The target is a DUF695 domain-containing protein from Phyllobacterium.

Target sequence: MSMEYWVHLNEISDDIIPDMISELNKFEMTCEIYPGFSFSKHSGFLPFKFRLSNPKLDILKNKDLVSGFELYVEDFEPEDADWFSPEDLARLSEFKKTVSIRFAASDSFQLRFADLTSAVIAKLTGGPRSFDEDVDYDTSTIADKSWEDLKHWENSIADDDWRYYEFQGWH

Starting nanobody, numbered sequentially along the chain: QLQLVESGGGLVQAGGSMRLSCAASGTISGLPIGWHRQAPGKQRELVAKILASHAAYDDSVKGRFTISRDNTKNTVYLQMNSLKVEDTAVYYCAAESFSSDEPDYWGQGTQVTVSS

The predicted pose of the binder on its target:
Amino acid sequence: MSMEYWVHLNEISDDIIPDMISELNKFEMTCEIYPGFSFSKHSGFLPFKFRLSNPKLDILKNKDLVSGFELYVEDFEPEDADWFSPEDLARLSEFKKTVSIRFAASDSFQLRFADLTSAVIAKLTGGPRSFDEDVDYDTSTIADKSWEDLKHWENSIADDDWRYYEFQGWH
Amino acid sequence: QLQLVESGGGLVQAGGSMRLSCAASGTISGLPIGWHRQAPGKQRELVAKILASHAAYDDSVKGRFTISRDNTKNTVYLQMNSLKVEDTAVYYCAAESFSSDEPDYWGQGTQVTVSS
Repeated sequence: MSMEYWVHLNEISDDIIPDMISELNKFEMTCEIYPGFSFSKHSGFLPFKFRLSNPKLDILKNKDLVSGFELYVEDFEPEDADWFSPEDLARLSEFKKTVSIRFAASDSFQLRFADLTSAVIAKLTGGPRSFDEDVDYDTSTIADKSWEDLKHWENSIADDDWRYYEFQGWH
Repeated sequence: QLQLVESGGGLVQAGGSMRLSCAASGTISGLPIGWHRQAPGKQRELVAKILASHAAYDDSVKGRFTISRDNTKNTVYLQMNSLKVEDTAVYYCAAESFSSDEPDYWGQGTQVTVSS
């Protein structure tokens, strides 16, 4: 069982990628997406290189880090999504596809990237974001709400429990 | 060492409700916490998982079970509603470390028995 966000939409274009990165950079980091990424071709883990603007831990200061999540663009099958309320399912059935963003706890930054990237895609496309039965249709506000929750959660992590990987190149 | 202790299991009629608790000996706020179950003669399975404020569920329990966390008490809960006979199992609380996606710490389990 992995944790995942869905963004419900009809199509997604690589043209949003520069704006997506610009939006992500509002959240106390500067990041770069894997240069070979394309929504139409990608399946599997999507790495981001990033640097934190003002990290809580001095050991993270001025470091190029790597994190990410798995990304899939899939057809939406409403018949197979019975955890949504009937009202939500009726509204979501207008969308043909999902961008699925799956994350784990293999490093401390996967949740930040998964939550913020799905929220930014929702903002840029107008596609609702779901997490299990919870659906957020107010797509312009998801990222700011997510960031407040992420700050709280990241502040709760004990200093010795942080896990990170330094960027070693795009292999 | 982190220690996990489950409580709240017992006998309940089908259609009933029960809440399980998992008390931790230390801080769990930064850890993924899950509930697993093992029915007689079957493999142990993950039924619910929580990280930060985000929860995920096995399809067999979605809409009936709710996982939640109280970090001030270092406790994770599993609210089980609309219980079915097939929910009968020993329920285990488990915590993962950031070194793997698999649980590193397990409780001893609490029996849940759903009678028809």

All structures and effects on binding here are a model's predictions, presumably sensible but never measured.

The first candidate combined A52I, H54G and A56V in the binder's CDR2 loop and ranked far worse than the starting design. Originally, Ala52 rested against target Trp153 and Ala56 against target Met1, while His54 hydrogen-bonded to the target's Tyr5 and Asp115 and lay against its Tyr5, Leu111 and Phe131. Glycine has no side chain to fill that space, which may have been costly. However, the candidate could not be placed reliably on the target, and no single replacement could be blamed.

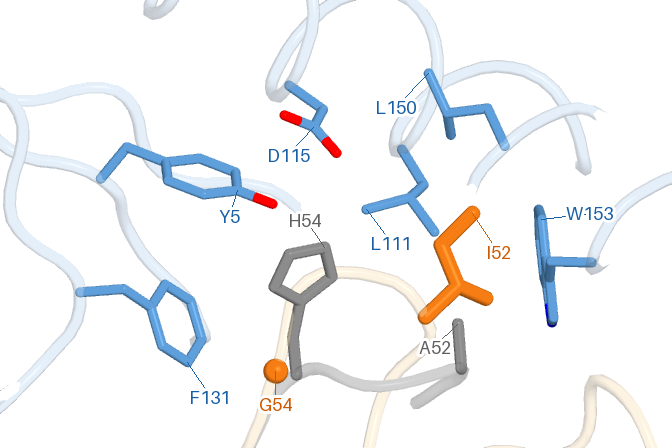
H54G and A52I laid onto the earlier pose near target Tyr5, Phe131 and Trp153, with old side chains gray, new ones orange and target residues blue. Each close-up shows one of several predicted models, with close polar atoms joined by dashes; the text goes by what most predictions agree on, which may be fewer bonds.

K49V, also in CDR2, left predicted binding about the same. Lys49 had leaned on target Met3, and valine touched both that residue and target Met1. The nonpolar stretch of lysine and the small branched valine apparently served similarly beside these methionines. The starting design was retained.

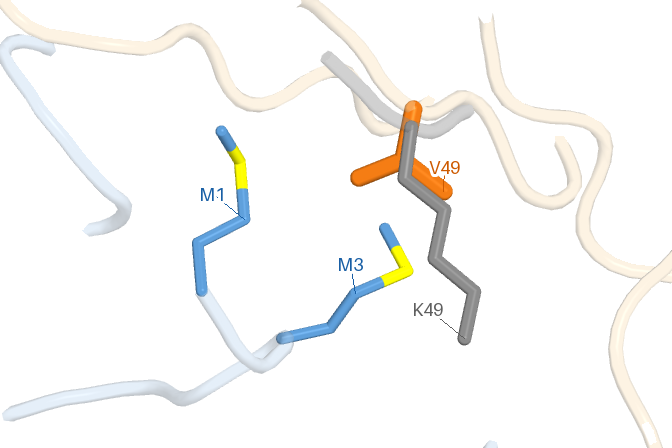
K49V beside target Met1 and Met3.

Pairing Y57N in CDR2 with D101M in CDR3 made no appreciable difference to the ranking. Both original residues had only grazed the target. Asn57 formed a backbone hydrogen bond to target Asp132, and Met101 settled against target Ser106. Meanwhile, binder Ser29 lost its hydrogen bond to target Ser156, and binder Pro32 left target Ala105. Gains and losses may have cancelled, and neither replacement was kept.

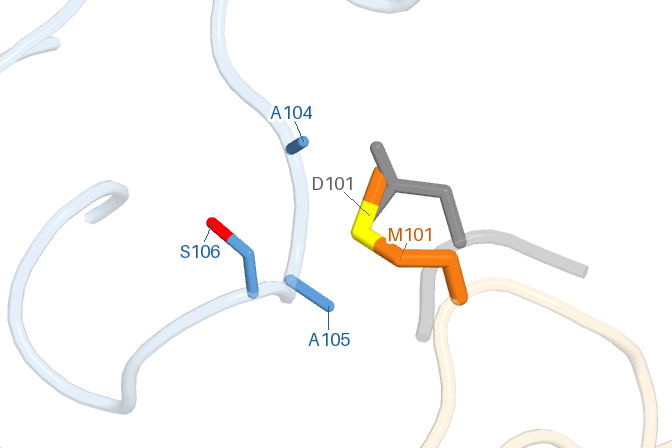
D101M near target Ala104, Ala105 and Ser106.

K49W with A55E was predicted to impair binding and was set aside. Lys49 had contacted target Met3, while Ala55 sat at the fringe of target Met3, Phe131 and Asp132. No dependable pose emerged to show the new contacts. Crowding by the bulky tryptophan and repulsion between glutamate and target Asp132 were both possible, but remained conjecture.

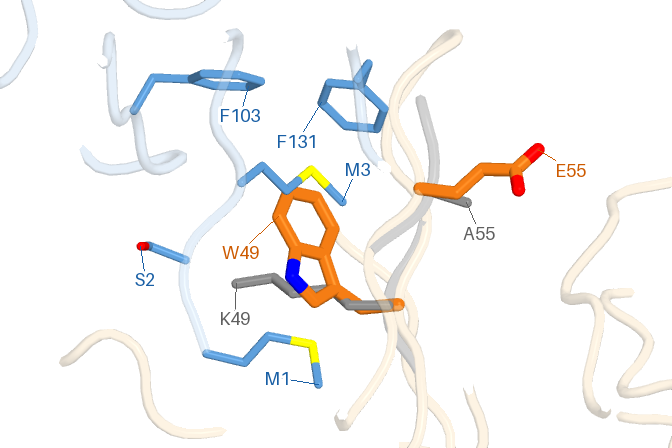
K49W and A55E laid onto the earlier pose near target Met1, Met3, Phe103 and Phe131.

The next candidate, A55K with Y57H, ranked level with the starting design and was not adopted. Like alanine, Lys55 only skimmed target Phe131 and Asp132, so a positive charge near an acid did not automatically yield a salt bridge. His57 made a backbone hydrogen bond to target Asp132, as asparagine had, again without net benefit. Elsewhere, binder Asp59 met target Trp83, but the hydrogen bond from binder Ser29 to target Ser156 disappeared, along with the contact between binder Phe98 and target Arg163.

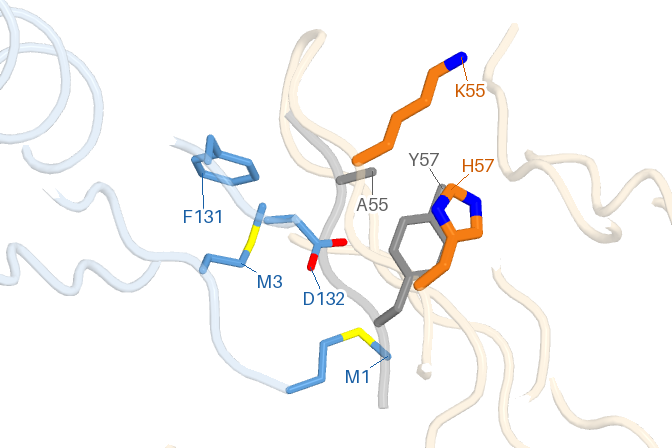
Y57H and A55K near target Met1, Met3, Phe131 and Asp132.

For F98P in CDR3, the predicted effect was neutral. Phe98 had lain across target Ala105, Asp107 and Arg163, of which proline retained only Arg163. Since the aromatic ring could be removed without evident cost, its contacts probably contributed little in this design. Phenylalanine stayed, as proline offered no advantage.

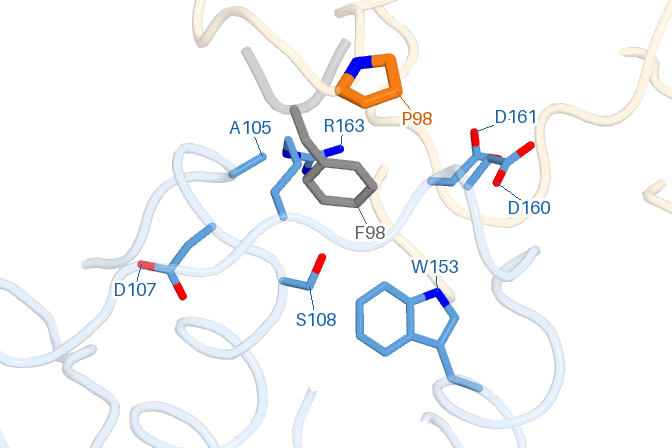
F98P near target Ala105, Asp107 and Arg163.

P32F in CDR1, together with S53N and Y57R in CDR2, was predicted to improve binding. Pro32 had reached only target Ala105, whereas phenylalanine spread across target Met1, Ser2, Met3, Ala104 and Ala105. A broad nonpolar ring plausibly suited this patch of methionines and alanines. Arg57 formed salt bridges with target Asp132 and Glu133, while Asn53 found no stable partner where serine had brushed target Asp149. Binder Lys49 also gained a hydrogen bond to the backbone of target Ser2. The credit could not be divided among the replacements, and all three went into the best design so far.

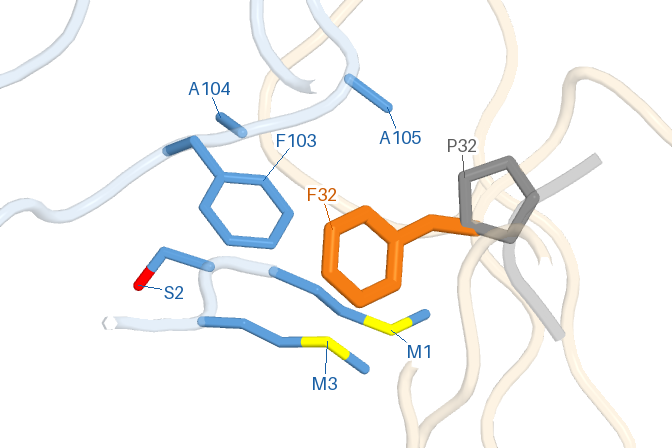
P32F among target Met1, Ser2, Met3, Ala104 and Ala105.

On that background, G30S in CDR1 with the reversal R57Y ranked better. Ser30 preserved glycine's backbone hydrogen bond to target Arg163 and added a contact with target Ile157, perhaps filling a small gap. Tyr57 gave up the salt bridges and scarcely reached target Asp132, suggesting that those bridges were dispensable. Charge pairs often earn little because both partners must shed water to meet. Binder Leu46, His54 and Ser97 also gained contacts with target Met1, Met3 and Arg163, respectively. This candidate became the best design so far.

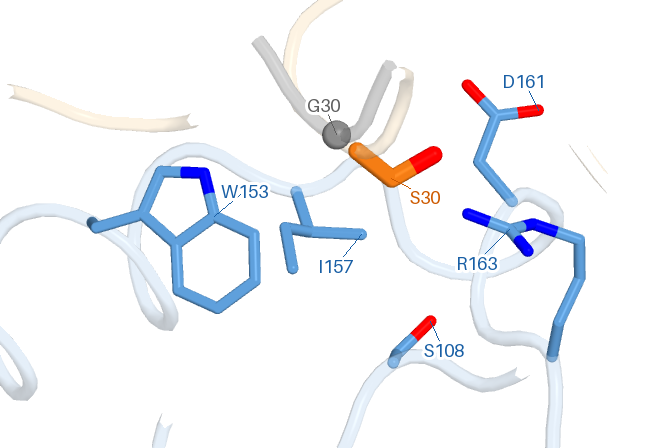
G30S near target Trp153, Ile157 and Arg163.

The predicted effect of S29D, A56I and S99L together was strongly negative. Ser29 had hydrogen-bonded through its backbone to target Trp153 and through its side chain to the backbone of target Ser156. Aspartate bonded to target His152 instead. Ile56 gained contacts with target Met3 and Phe131, and Leu99 with target Ala105, Asp107 and Arg163, where the smaller originals had done little. But the binder shifted, its Ser30 losing the bond to target Arg163 and its Phe32 leaving target Ser2 and Ala104. The new contacts apparently could not compensate for a disturbed CDR1, and the candidate was dropped.

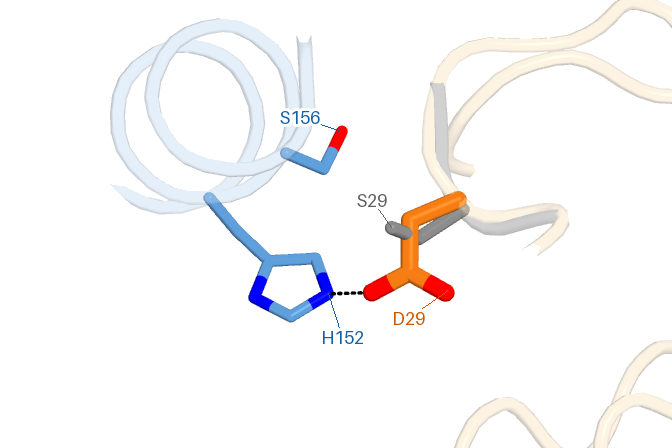
S29D near target His152 and Ser156, with the old binder laid onto the new pose.

A candidate carrying A56I, Y57R and S97K ranked worse than the best design so far. Locally, each replacement looked attractive: Ile56 met target Met1 and Phe131, Arg57 regained its salt bridges, and Lys97 paired with target Asp161. Yet Ser97's backbone hydrogen bond to target Arg163 was gone, the pose moved, and binder Ser29 and Ser30 lost their hydrogen bonds to target Trp153, Ser156 and Arg163. That network may have been worth more than the added charge pairs. None of the three was kept.

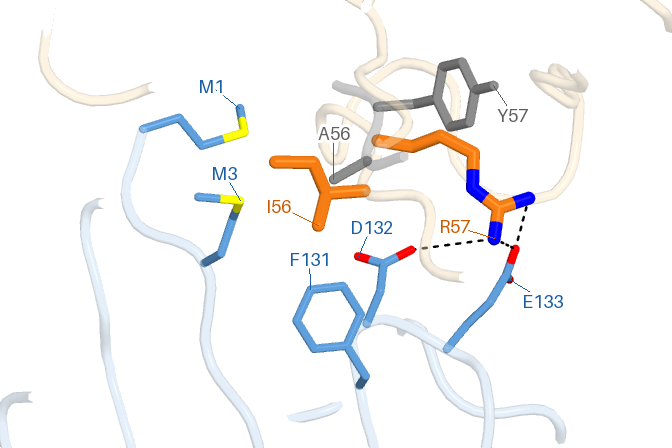
A56I and Y57R near target Met1, Phe131, Asp132 and Glu133.

Combining I50W, F98L and S100T was predicted to impair binding severely, so nothing was carried forward. Despite its size, Trp50 remained as marginal to target Met3 as isoleucine had been. Leu98 lost phenylalanine's contact with target Arg163, and Thr100 lacked the backbone-to-backbone hydrogen bond between Ser100 and target Met1. Binder Phe32 also withdrew from target Met1 and Ser2, and binder Lys49 lost its bond to the latter. A looser hold on the start of the target chain was a plausible cause.

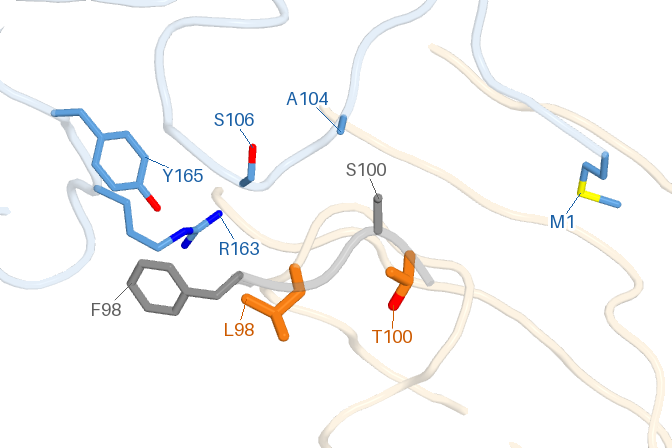
F98L and S100T near target Met1, Ser106 and Arg163.

Y57R with S99L ranked far worse and was discarded. Arg57 again bridged to target Asp132 and Glu133, while Leu99, like serine, had no lasting contact. Binder Leu51 exchanged target Ala105 for Met3, binder His54 left target Met3 and bonded to target Asp115, and binder Ser97 no longer rested against target Arg163. These modest rearrangements did not explain so large a decline.

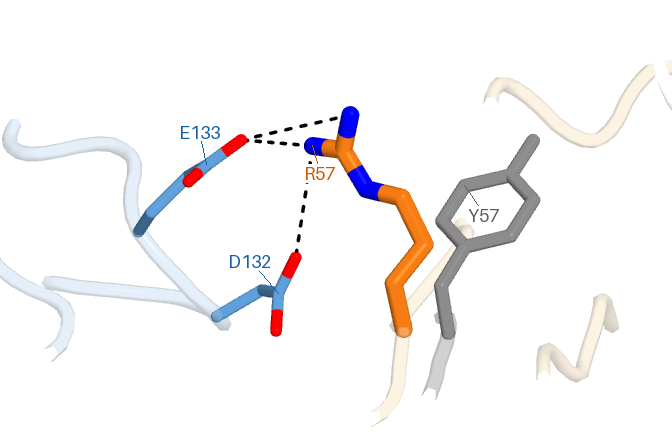
Y57R beside target Asp132 and Glu133.

The single replacement H54L in CDR2 was predicted to improve binding greatly. Histidine had contacted target Met3, Tyr5, Leu111 and Phe131, with a hydrogen bond to that tyrosine. Leucine gave up the bond and nestled among target Met3, Phe103 and Phe131, while nearby binder Leu51 gained contact with target Met3. This pocket is largely hydrophobic, so leucine probably fitted it without the cost of burying histidine's polar nitrogens. Here the gain could be assigned to one replacement, and Leu54 joined the best design so far.

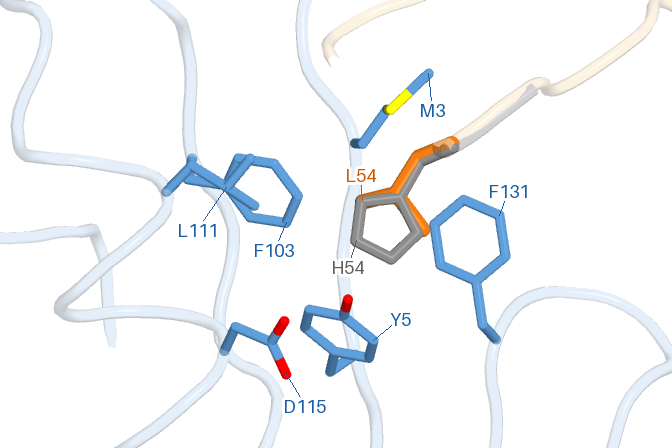
H54L among target Met3, Tyr5, Phe103, Leu111 and Phe131.

E96S in CDR3 had a negative predicted effect. Glu96 had both touched target Met1 and hydrogen-bonded to its backbone. Serine kept the touch but was presumably too short to make the bond. Binder Leu46 also lost target Met1, and binder Ser29 lost target Ser156. New hydrogen bonds from binder Ser30 to target Asp161 and Arg163 evidently did not make up the difference, and glutamate was retained.

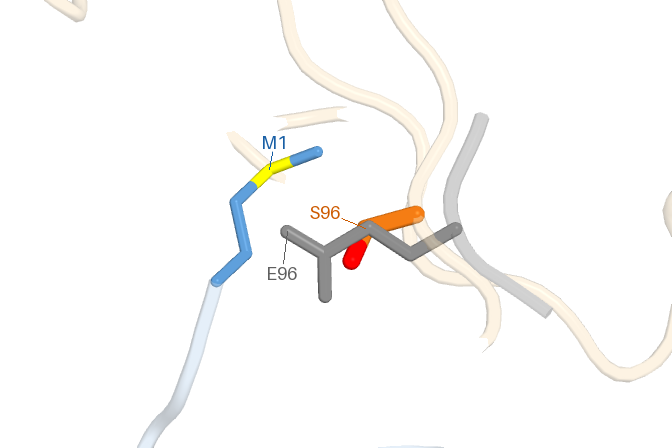
E96S beside target Met1.

With F32L and L54Y, the candidate ranked far worse than the best design so far. Leu32 only grazed target Met3 and Ala105, abandoning most of the surface that phenylalanine had covered. Tyr54 touched target Leu111 and Phe131 and hydrogen-bonded to target Asp115, but lost leucine's contacts with target Met3 and Phe103. The smaller side chain at binder position 32, the bulkier and more polar one at 54, or both could have been responsible. Neither was adopted.

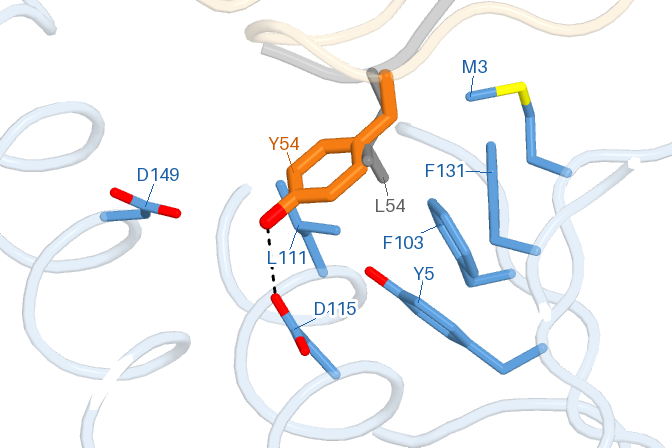
L54Y among target Met3, Phe103, Leu111, Asp115 and Phe131.

S29D with A56I, this time without S99L, was predicted to impair binding sharply and was rejected. Ser29 had been hydrogen-bonded to target Trp153 and Ser156, while Ala56 hardly engaged the target. The new pose was too uncertain to interpret. Charged aspartate cannot donate a side-chain hydrogen bond to a backbone carbonyl as serine can, which offered one explanation. However, every candidate containing A56I had also ranked worse, so the two effects could not be separated.

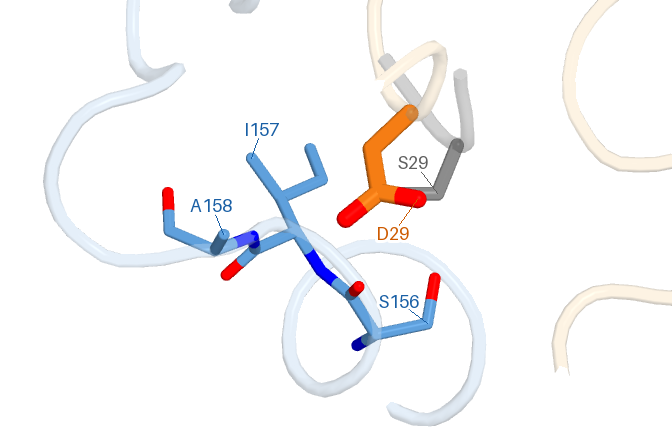
S29D laid onto the earlier pose near target Ser156, Ile157 and Ala158.

The best design overall carried G30S, P32F, S53N and H54L, with binder position 57 back at its original tyrosine. It ranked far better than the starting design, and its interface was predicted with confidence.

Final sequence: QLQLVESGGGLVQAGGSMRLSCAASGTISSLFIGWHRQAPGKQRELVAKILANLAAYDDSVKGRFTISRDNTKNTVYLQMNSLKVEDTAVYYCAAESFSSDEPDYWGQGTQVTVSS

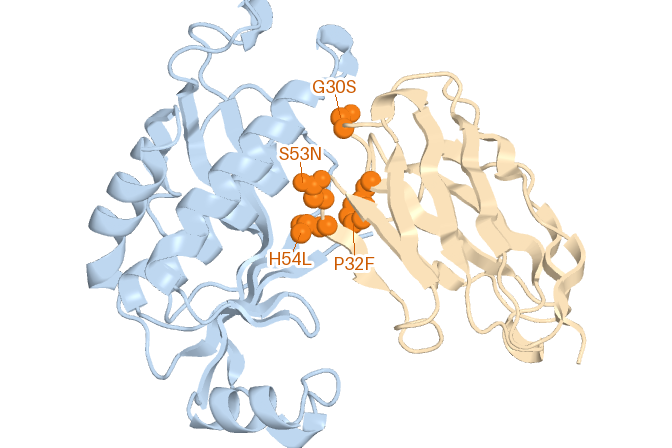
The whole final complex, with the target pale blue, the binder pale orange and the side chains that differ from the start as orange spheres.

Taken together, the predictions favored a hydrophobic center with hydrogen bonds around it. The clearest preference was for leucine at binder position 54, facing target Met3, Phe103 and Phe131. Beside it, binder Leu51 covered more nonpolar surface and binder Ala52 met target Trp153. A broad aromatic side chain at binder position 32 appeared to suit the patch spanning target Met1 to Met3, Ala104 and Ala105, although it was never tested alone.

Around that center, the favored design used small serines at binder positions 29, 30 and 97 to engage target Trp153, Ser156, Ile157 and Arg163, often through backbone hydrogen bonds. Binder Glu96, Ser100 and Lys49 held the backbone of target Met1 and Ser2, with the long glutamate preferred to serine at 96.

The predictions disfavored combinations that shrank binder Phe32, put glycine or tyrosine at 54, placed aspartate at 29 or leucine at 99, or enlarged Ala56. Added salt bridges to target Asp132, Glu133 or Asp161 brought no consistent predicted benefit, and new peripheral contacts did not pay when the hydrophobic center or its surrounding hydrogen bonds were disturbed.